# Side-chain recognition between a minibinder and a PilT domain protein

The target is a PilT protein domain protein from Saprospirales.

Target sequence: MKIFLDSGVLIEYEKQTKTELLQKLVQSNHQILINPIVASEYLYQLLGILDGRSPMSICESGKINEVLSLHDTKTFLTGFQFLAIPEDALPLSVDFMKKHNLLPNDALILASCKLQEVKVLASYDSDFYHSCAAEGIQLITKVSDLG

Starting minibinder: SEFMLFVLEVPKVVYQKRKKGLSEKMKELIRELYDIMGSVADEDSEEAKAKSFEANADKLRSILNQLKSQ

Backbone model:
Amino acid sequence: MKIFLDSGVLIEYEKQTKTELLQKLVQSNHQILINPIVASEYLYQLLGILDGRSPMSICESGKINEVLSLHDTKTFLTGFQFLAIPEDALPLSVDFMKKHNLLPNDALILASCKLQEVKVLASYDSDFYHSCAAEGIQLITKVSDLG
Amino acid sequence: SEFMLFVLEVPKVVYQKRKKGLSEKMKELIRELYDIMGSVADEDSEEAKAKSFEANADKLRSILNQLKSQ
Repeated sequence: MKIFLDSGVLIEYEKQTKTELLQKLVQSNHQILINPIVASEYLYQLLGILDGRSPMSICESGKINEVLSLHDTKTFLTGFQFLAIPEDALPLSVDFMKKHNLLPNDALILASCKLQEVKVLASYDSDFYHSCAAEGIQLITKVSDLG
Repeated sequence: SEFMLFVLEVPKVVYQKRKKGLSEKMKELIRELYDIMGSVADEDSEEAKAKSFEANADKLRSILNQLKSQ
């Protein structure tokens, strides 16, 4: 089964605040998917997690290479299947922003799931609770939702 | 995969040590750990990655255990 992964699941894992869902997903036989939106949000937050300064401050000090040297980020991210954003996701995401009161990144994730026929989304974000149901996408928020 | 489960274990160990401060020995262990993990991840197929991980699993576990003991 294909399961799309929201950046919050990765971010909470890196912070060690919520770890069980990602662990069970990785242990499963499911295909665990990310895209550029998820990767970008994760990488931005990762800088702050690893260093403590804001990403802007790290960049301005020229220290991104040093900060990332403490994490094998490439290995971690390439452990998931990476999907391109479909061409039609842009107009559909604007529709989903209007229909479901979603901010742009959430709308792009939902649109990508819809267009790429990924019927399961893993996320802790309550903004997906009603929007996923309305679009026929199963939301996984905890380990018990896996079976 | 067993390799991805190992990859997930690394933040549990490294972040705890980093918050308390990394010694030069810990940094050497982390660099060695990442070098081997990268060589596994660079294999061309999932089958090749699994074989590479199997061949390196004892060394990877040894490095991680040494890091935990610091």

All structures and outcomes here are computed, and each verdict rests on a predicted interface rather than an experiment.

## The binder's first helix

A mutant with tyrosine in place of Phe3 and glutamine in place of Glu9 ranks lower than the starting design, which remains the baseline. Phe3 rests against the target's Thr75, while Glu9 only grazes the target's Tyr13. The mutant has no reliably predicted binding position, so neither the added hydroxyl nor the removed charge can be singled out as the cause.

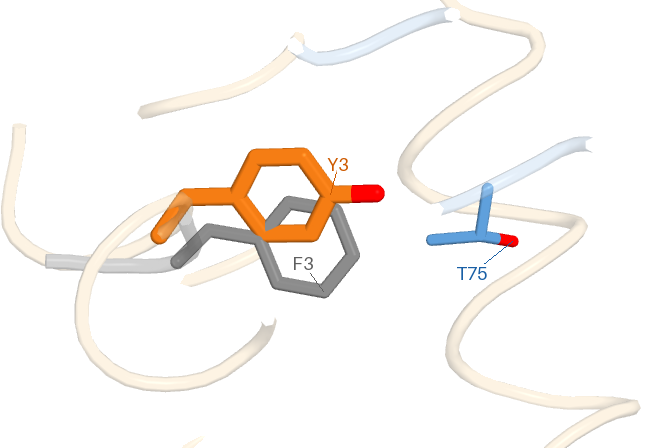
Tyrosine in place of Phe3 near the target's Thr75, with the old side chain gray, the new one orange and target residues blue. Here and below, any dashes link polar atoms that lie close in one sampled model; the text counts only contacts that most of the models share.

Methionine in place of Arg18 leaves the ranking about level and is not kept. The arginine lies against the target's Leu50 and Leu70 and hydrogen-bonds to the Leu50 backbone. Methionine retains only the Leu70 contact, which suggests that a long nonpolar chain is an adequate substitute here.

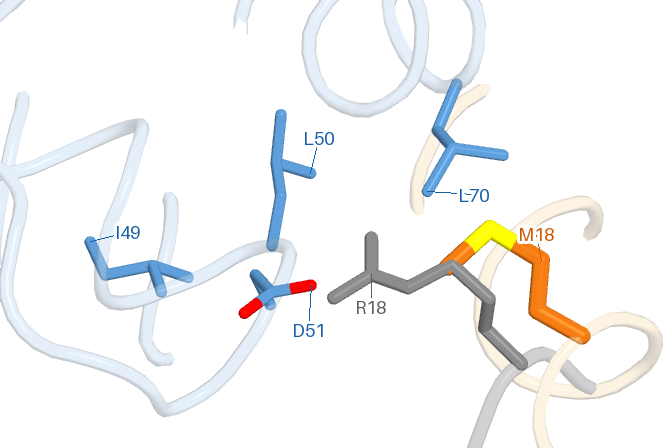
Methionine in place of Arg18, with the target's Ile49, Leu50, Asp51 and Leu70.

Glutamate in place of Leu5, together with histidine in place of Tyr15, is predicted to stabilize the complex, and this mutant becomes the baseline. Leu5 touches the target's Val26 and Gln27, whereas glutamate keeps only Gln27. Further along the helix, Tyr15 hardly reaches the target's Glu14, but histidine forms a hydrogen bond to it. An imidazole is a natural partner for an acidic residue, although the gain belongs to the pair of substitutions.

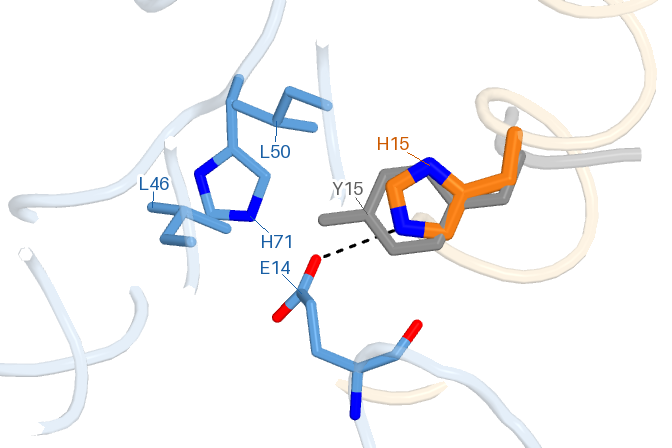
Histidine in place of Tyr15, with the target's Glu14, Leu46, Leu50 and His71.

Combining tyrosine in place of Phe3 with leucine in place of Val7 gives a predicted loss. Both positions loosen: the ring withdraws from the target's Thr75, and leucine only brushes Thr75, Phe76 and Gly79, where valine sat firmly against the first two. The binder's Met4 gains contact with the target's Val26, but its Leu8 loses Phe76 and its His15 loses the bond to Glu14. The larger side chains may shift the helix. Both mutants carrying Tyr3 rank lower, though neither tests it alone.

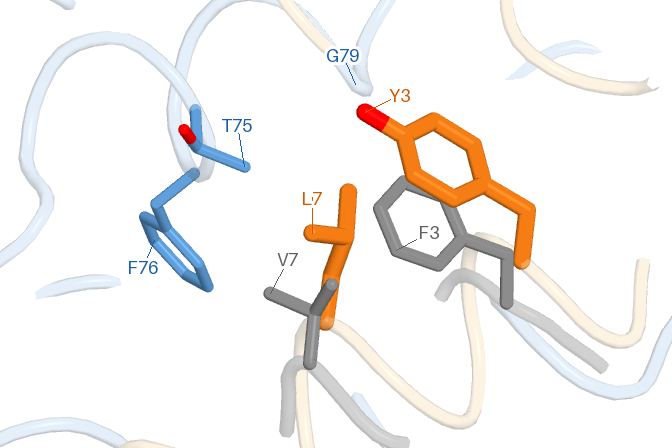
Leucine in place of Val7 and tyrosine in place of Phe3, with the target's Thr75, Phe76 and Gly79.

## Around the target's Val26 and Gln27

With isoleucine in place of Glu5, predicted binding is essentially unchanged, and glutamate stays. Either side chain leans on the target's Gln27. A negative charge therefore seems unnecessary at this position.

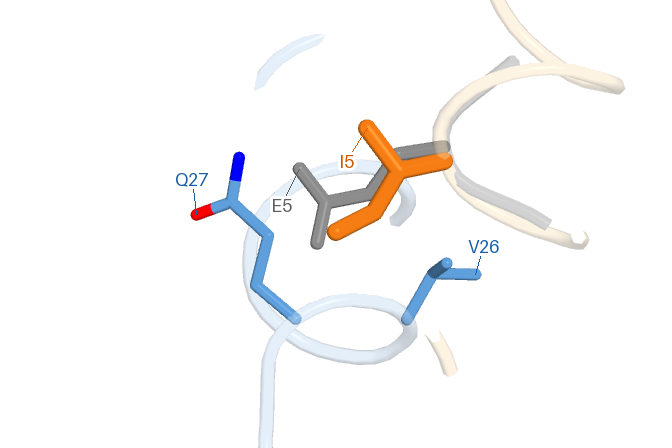
Isoleucine in place of Glu5, with the target's Val26 and Gln27.

The mutant with aspartate in place of Glu5 is predicted to bind more weakly. Glutamate reaches the target's Gln27, but with aspartate the binder cannot be placed with confidence. Aspartate has the same charge, is shorter by a methylene and is less suited to a helix than glutamate, leucine or isoleucine. Reach or helix stability may thus matter more than charge.

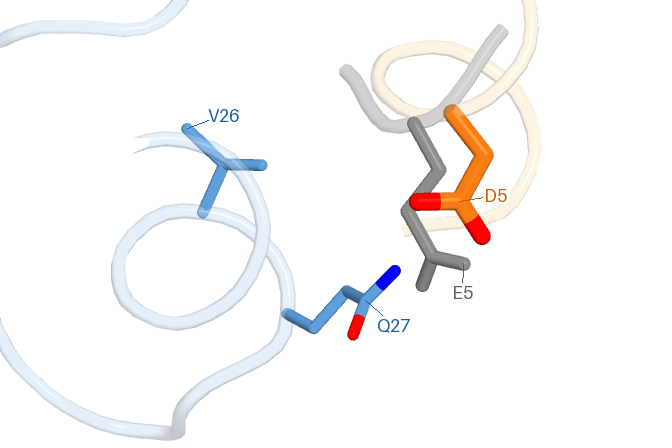
Aspartate in place of Glu5, with the target's Val26 and Gln27.

Asparagine in place of Ser1 makes no appreciable difference to the ranking and is not adopted. Ser1, just ahead of the first helix, shares a backbone-to-backbone hydrogen bond with the target's Val26. Asparagine only skims that residue, so the bond appears dispensable.

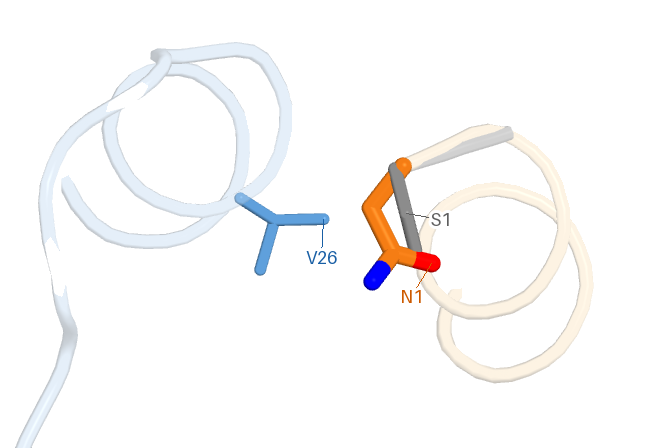
Asparagine in place of Ser1, with the target's Val26.

## Near the target's Gln16 and Asp72

Alanine in place of Lys12 is also neutral, leaving the baseline as it is. In the baseline, this first-helix lysine makes only glancing contact with the target's Gln16 and Gln23, and alanine keeps a trace of the former. The bond from the binder's His15 to the target's Glu14 disappears too, implying that it contributes little by itself.

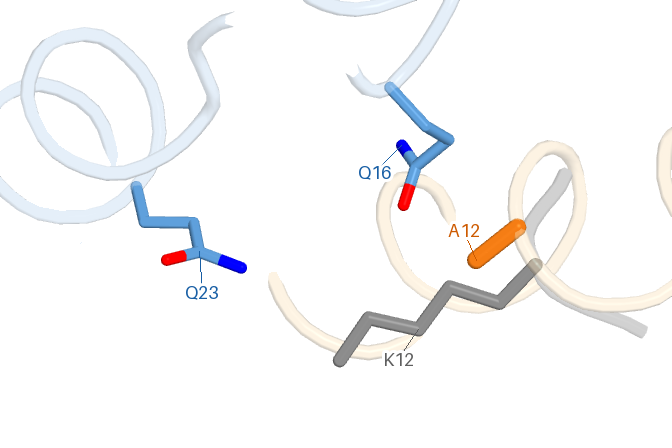
Alanine in place of Lys12, with the target's Gln16 and Gln23.

On the second helix, serine in place of Gly38 brings neither a predicted gain nor a loss, and glycine is retained. Both residues sit at the fringe of the target's Asp72 and Thr75. There appears to be room for a small side chain, but the hydroxyl finds no steady partner on the target.

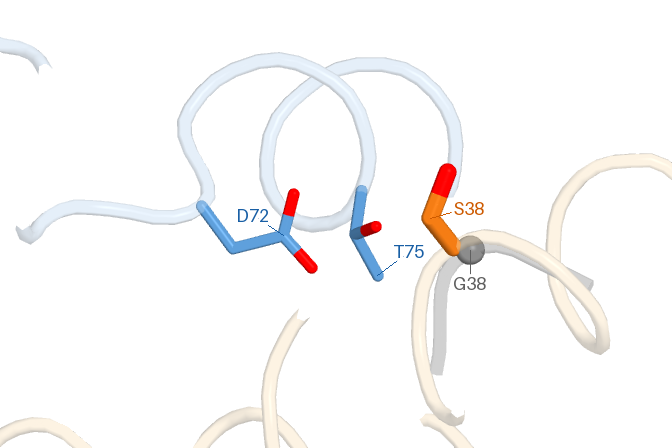
Serine in place of Gly38, with the target's Asp72 and Thr75.

## The nonpolar patch and the Leu70 loop

Aspartate in place of Glu5 with proline in place of Leu8 ranks far lower. The binder's Leu8 nestles among the target's Tyr13, Leu22, Gln23, Val26 and Phe76, and its backbone hydrogen-bonds to Tyr13. No dependable complex emerges for the mutant. Since Asp5 alone does less harm, proline probably adds to the damage, as expected of a residue that cannot fill leucine's space and lacks the amide hydrogen a helix needs.

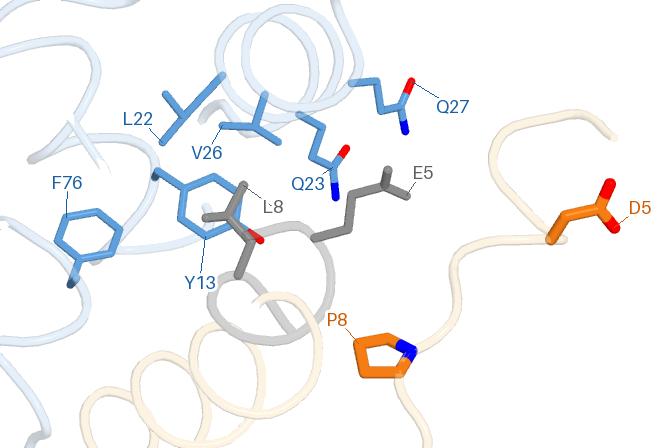
Proline in place of Leu8 and aspartate in place of Glu5, laid onto the earlier design's pose, with the target's Tyr13, Leu22, Gln23, Val26, Gln27 and Phe76.

Phenylalanine in place of the binder's Leu22 yields a predicted gain and is carried into the new baseline. This residue lies in the loop after the first helix and meets the target's Leu70 both before and after the substitution. With no new partner to explain the gain, one possibility is that the broad ring covers Leu70 more fully.

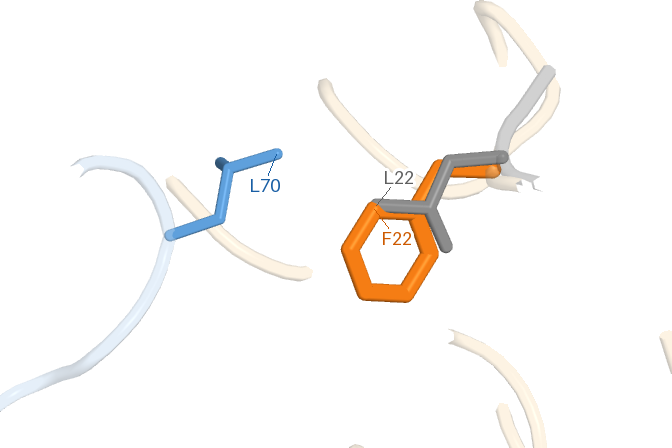
Phenylalanine in place of the binder's Leu22, with the target's Leu70.

## The periphery

Leucine in place of Ser1 is predicted to destabilize the complex. The backbone bond to the target's Val26 gives way to faint contacts with Val26, Gln27, Ser28 and Asn29. Elsewhere, the binder's Pro11 settles against the target's Tyr13, and His15 loses its bond to Glu14. Each bond has been lost before without cost, so the cause may be their joint loss or a bulky nonpolar group at a largely polar rim.

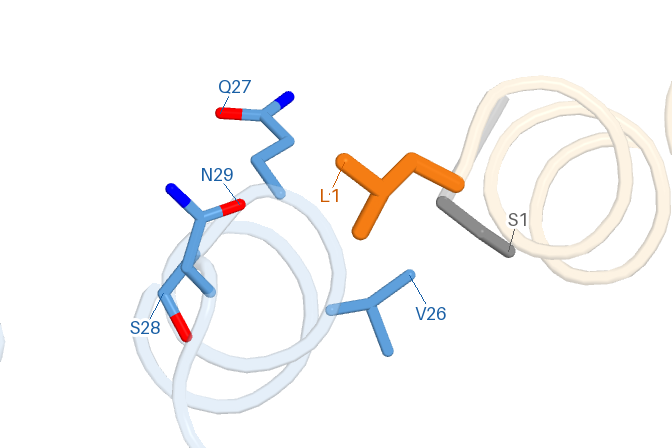
Leucine in place of Ser1, with the target's Val26, Gln27, Ser28 and Asn29.

The ranking holds steady with glutamate in place of Lys59, and the substitution is dropped. This third-helix position makes no lasting contact with the target in either form, which probably explains why reversing its charge matters so little.

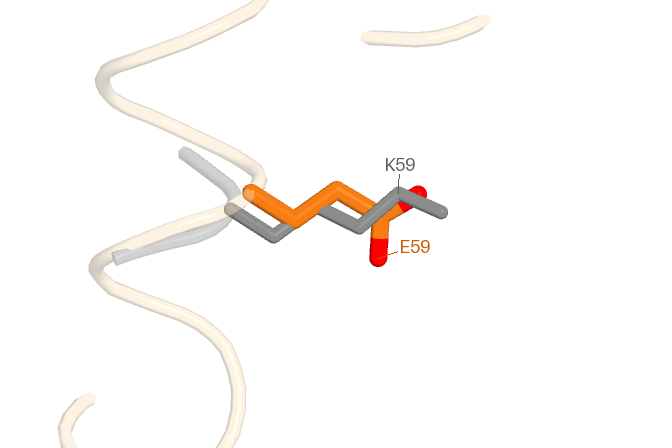
Glutamate in place of Lys59, with no target residue close enough to be drawn.

A large predicted loss follows from asparagine in place of Glu9. Both side chains make only marginal contact with the target's Tyr13, so the contacts do not account for it. Asparagine is a poor helix former, but the earlier mutant containing helix-friendly glutamine also ranks lower, albeit with a second substitution. The negative charge itself may be useful.

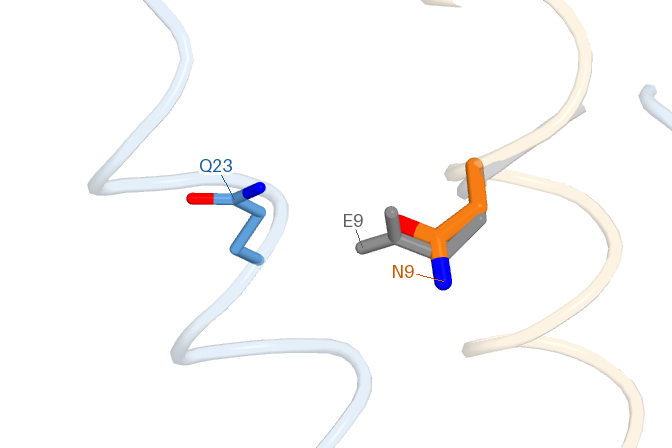
Asparagine in place of Glu9, with the target's Gln23.

## Contacts with Leu70, Thr75 and Tyr13

The mutant with glutamate in place of Phe22 and tyrosine in place of Met37 is predicted to bind much more weakly. In the baseline, Phe22 covers the target's Leu70, and Met37 on the second helix lies against the target's Thr75. The mutant's placement is too uncertain to reveal contacts. A charge beside leucine could be costly, as could a rigid ring replacing a flexible chain, but the two effects cannot be separated.

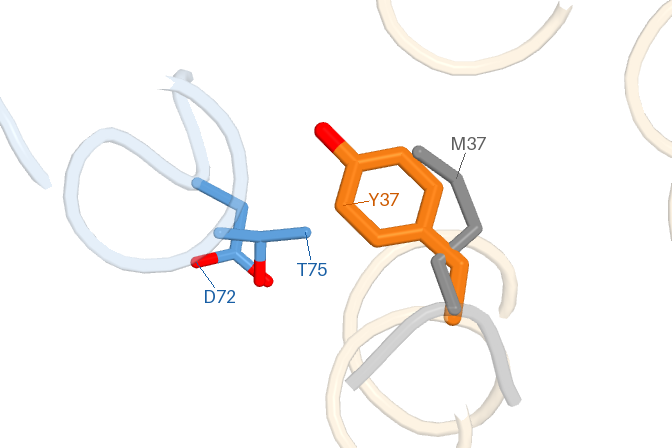
Tyrosine in place of Met37, with the target's Asp72 and Thr75.

Methionine in place of Pro11 ranks far higher and becomes the baseline. Proline scarcely meets the target's Tyr13 and Glu14, whereas methionine fits against the rings of Tyr13 and Phe76. The binder's Lys12 now rests on the target's Gln16, and His15 touches the target's Lys15 while shifting its hydrogen bond to the Glu14 backbone. The substitution plausibly helps twice: a flexible, sulfur-containing chain suits aromatic neighbors, and removing proline restores a backbone hydrogen-bond donor within the helix.

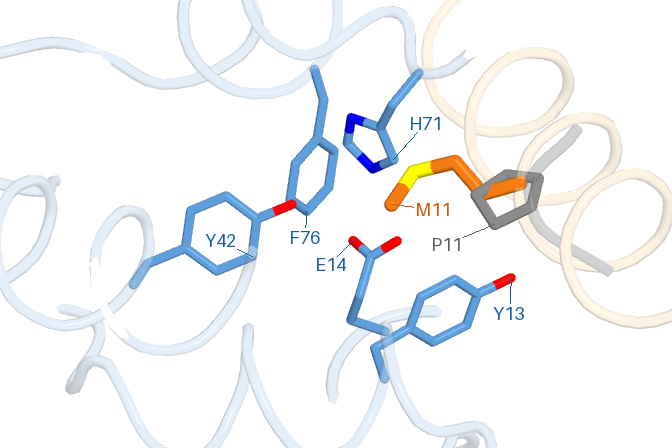
Methionine in place of Pro11, with the target's Tyr13, Glu14, Tyr42, His71 and Phe76.

## The complete interface

This mutant is the best design overall, carrying Glu5, Met11, His15 and Phe22. It ranks far higher than the starting design, and its interface is predicted with confidence.

Final minibinder: SEFMEFVLEVMKVVHQKRKKGFSEKMKELIRELYDIMGSVADEDSEEAKAKSFEANADKLRSILNQLKSQ

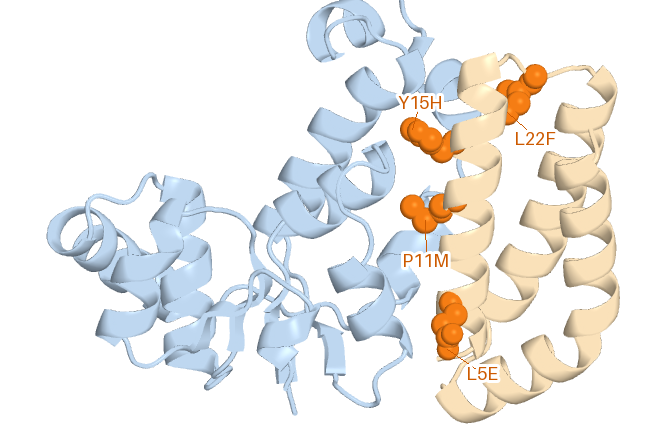
The whole final complex, with the target pale blue, the binder pale orange and the side chains that differ from the start as orange spheres.

The predictions favor a first helix that presents a nonpolar face to the target's Tyr13, Val26 and Phe76. The binder's Leu8 sits at the center, flanked by Met4 and Val7, and methionine at position 11 gives the largest predicted gain. The target's Thr75 is covered by the binder's Phe3, Val7, Met37 and Ala41.

A second cluster surrounds the target's Leu70. Binder position 22 favors phenylalanine over leucine, while position 18 accepts arginine or methionine. The binder's Lys27, Ile30 and Tyr34 complete the cluster, with Tyr34 bonding to the Leu70 backbone, though none of these three is tested by substitution.

At the edges, the predictions support glutamate at binder position 9, glutamate or isoleucine at 5, and a small polar residue at 1. Histidine fits at 15, although its benefit is never isolated, and positions 12, 38 and 59 tolerate the substitutions tried. The predictions disfavor proline within the first helix, aspartate at 5, asparagine at 9 and leucine at 1. On the evidence of double mutants only, they also caution against larger side chains at 3, 7 and 37 and a negative charge at 22.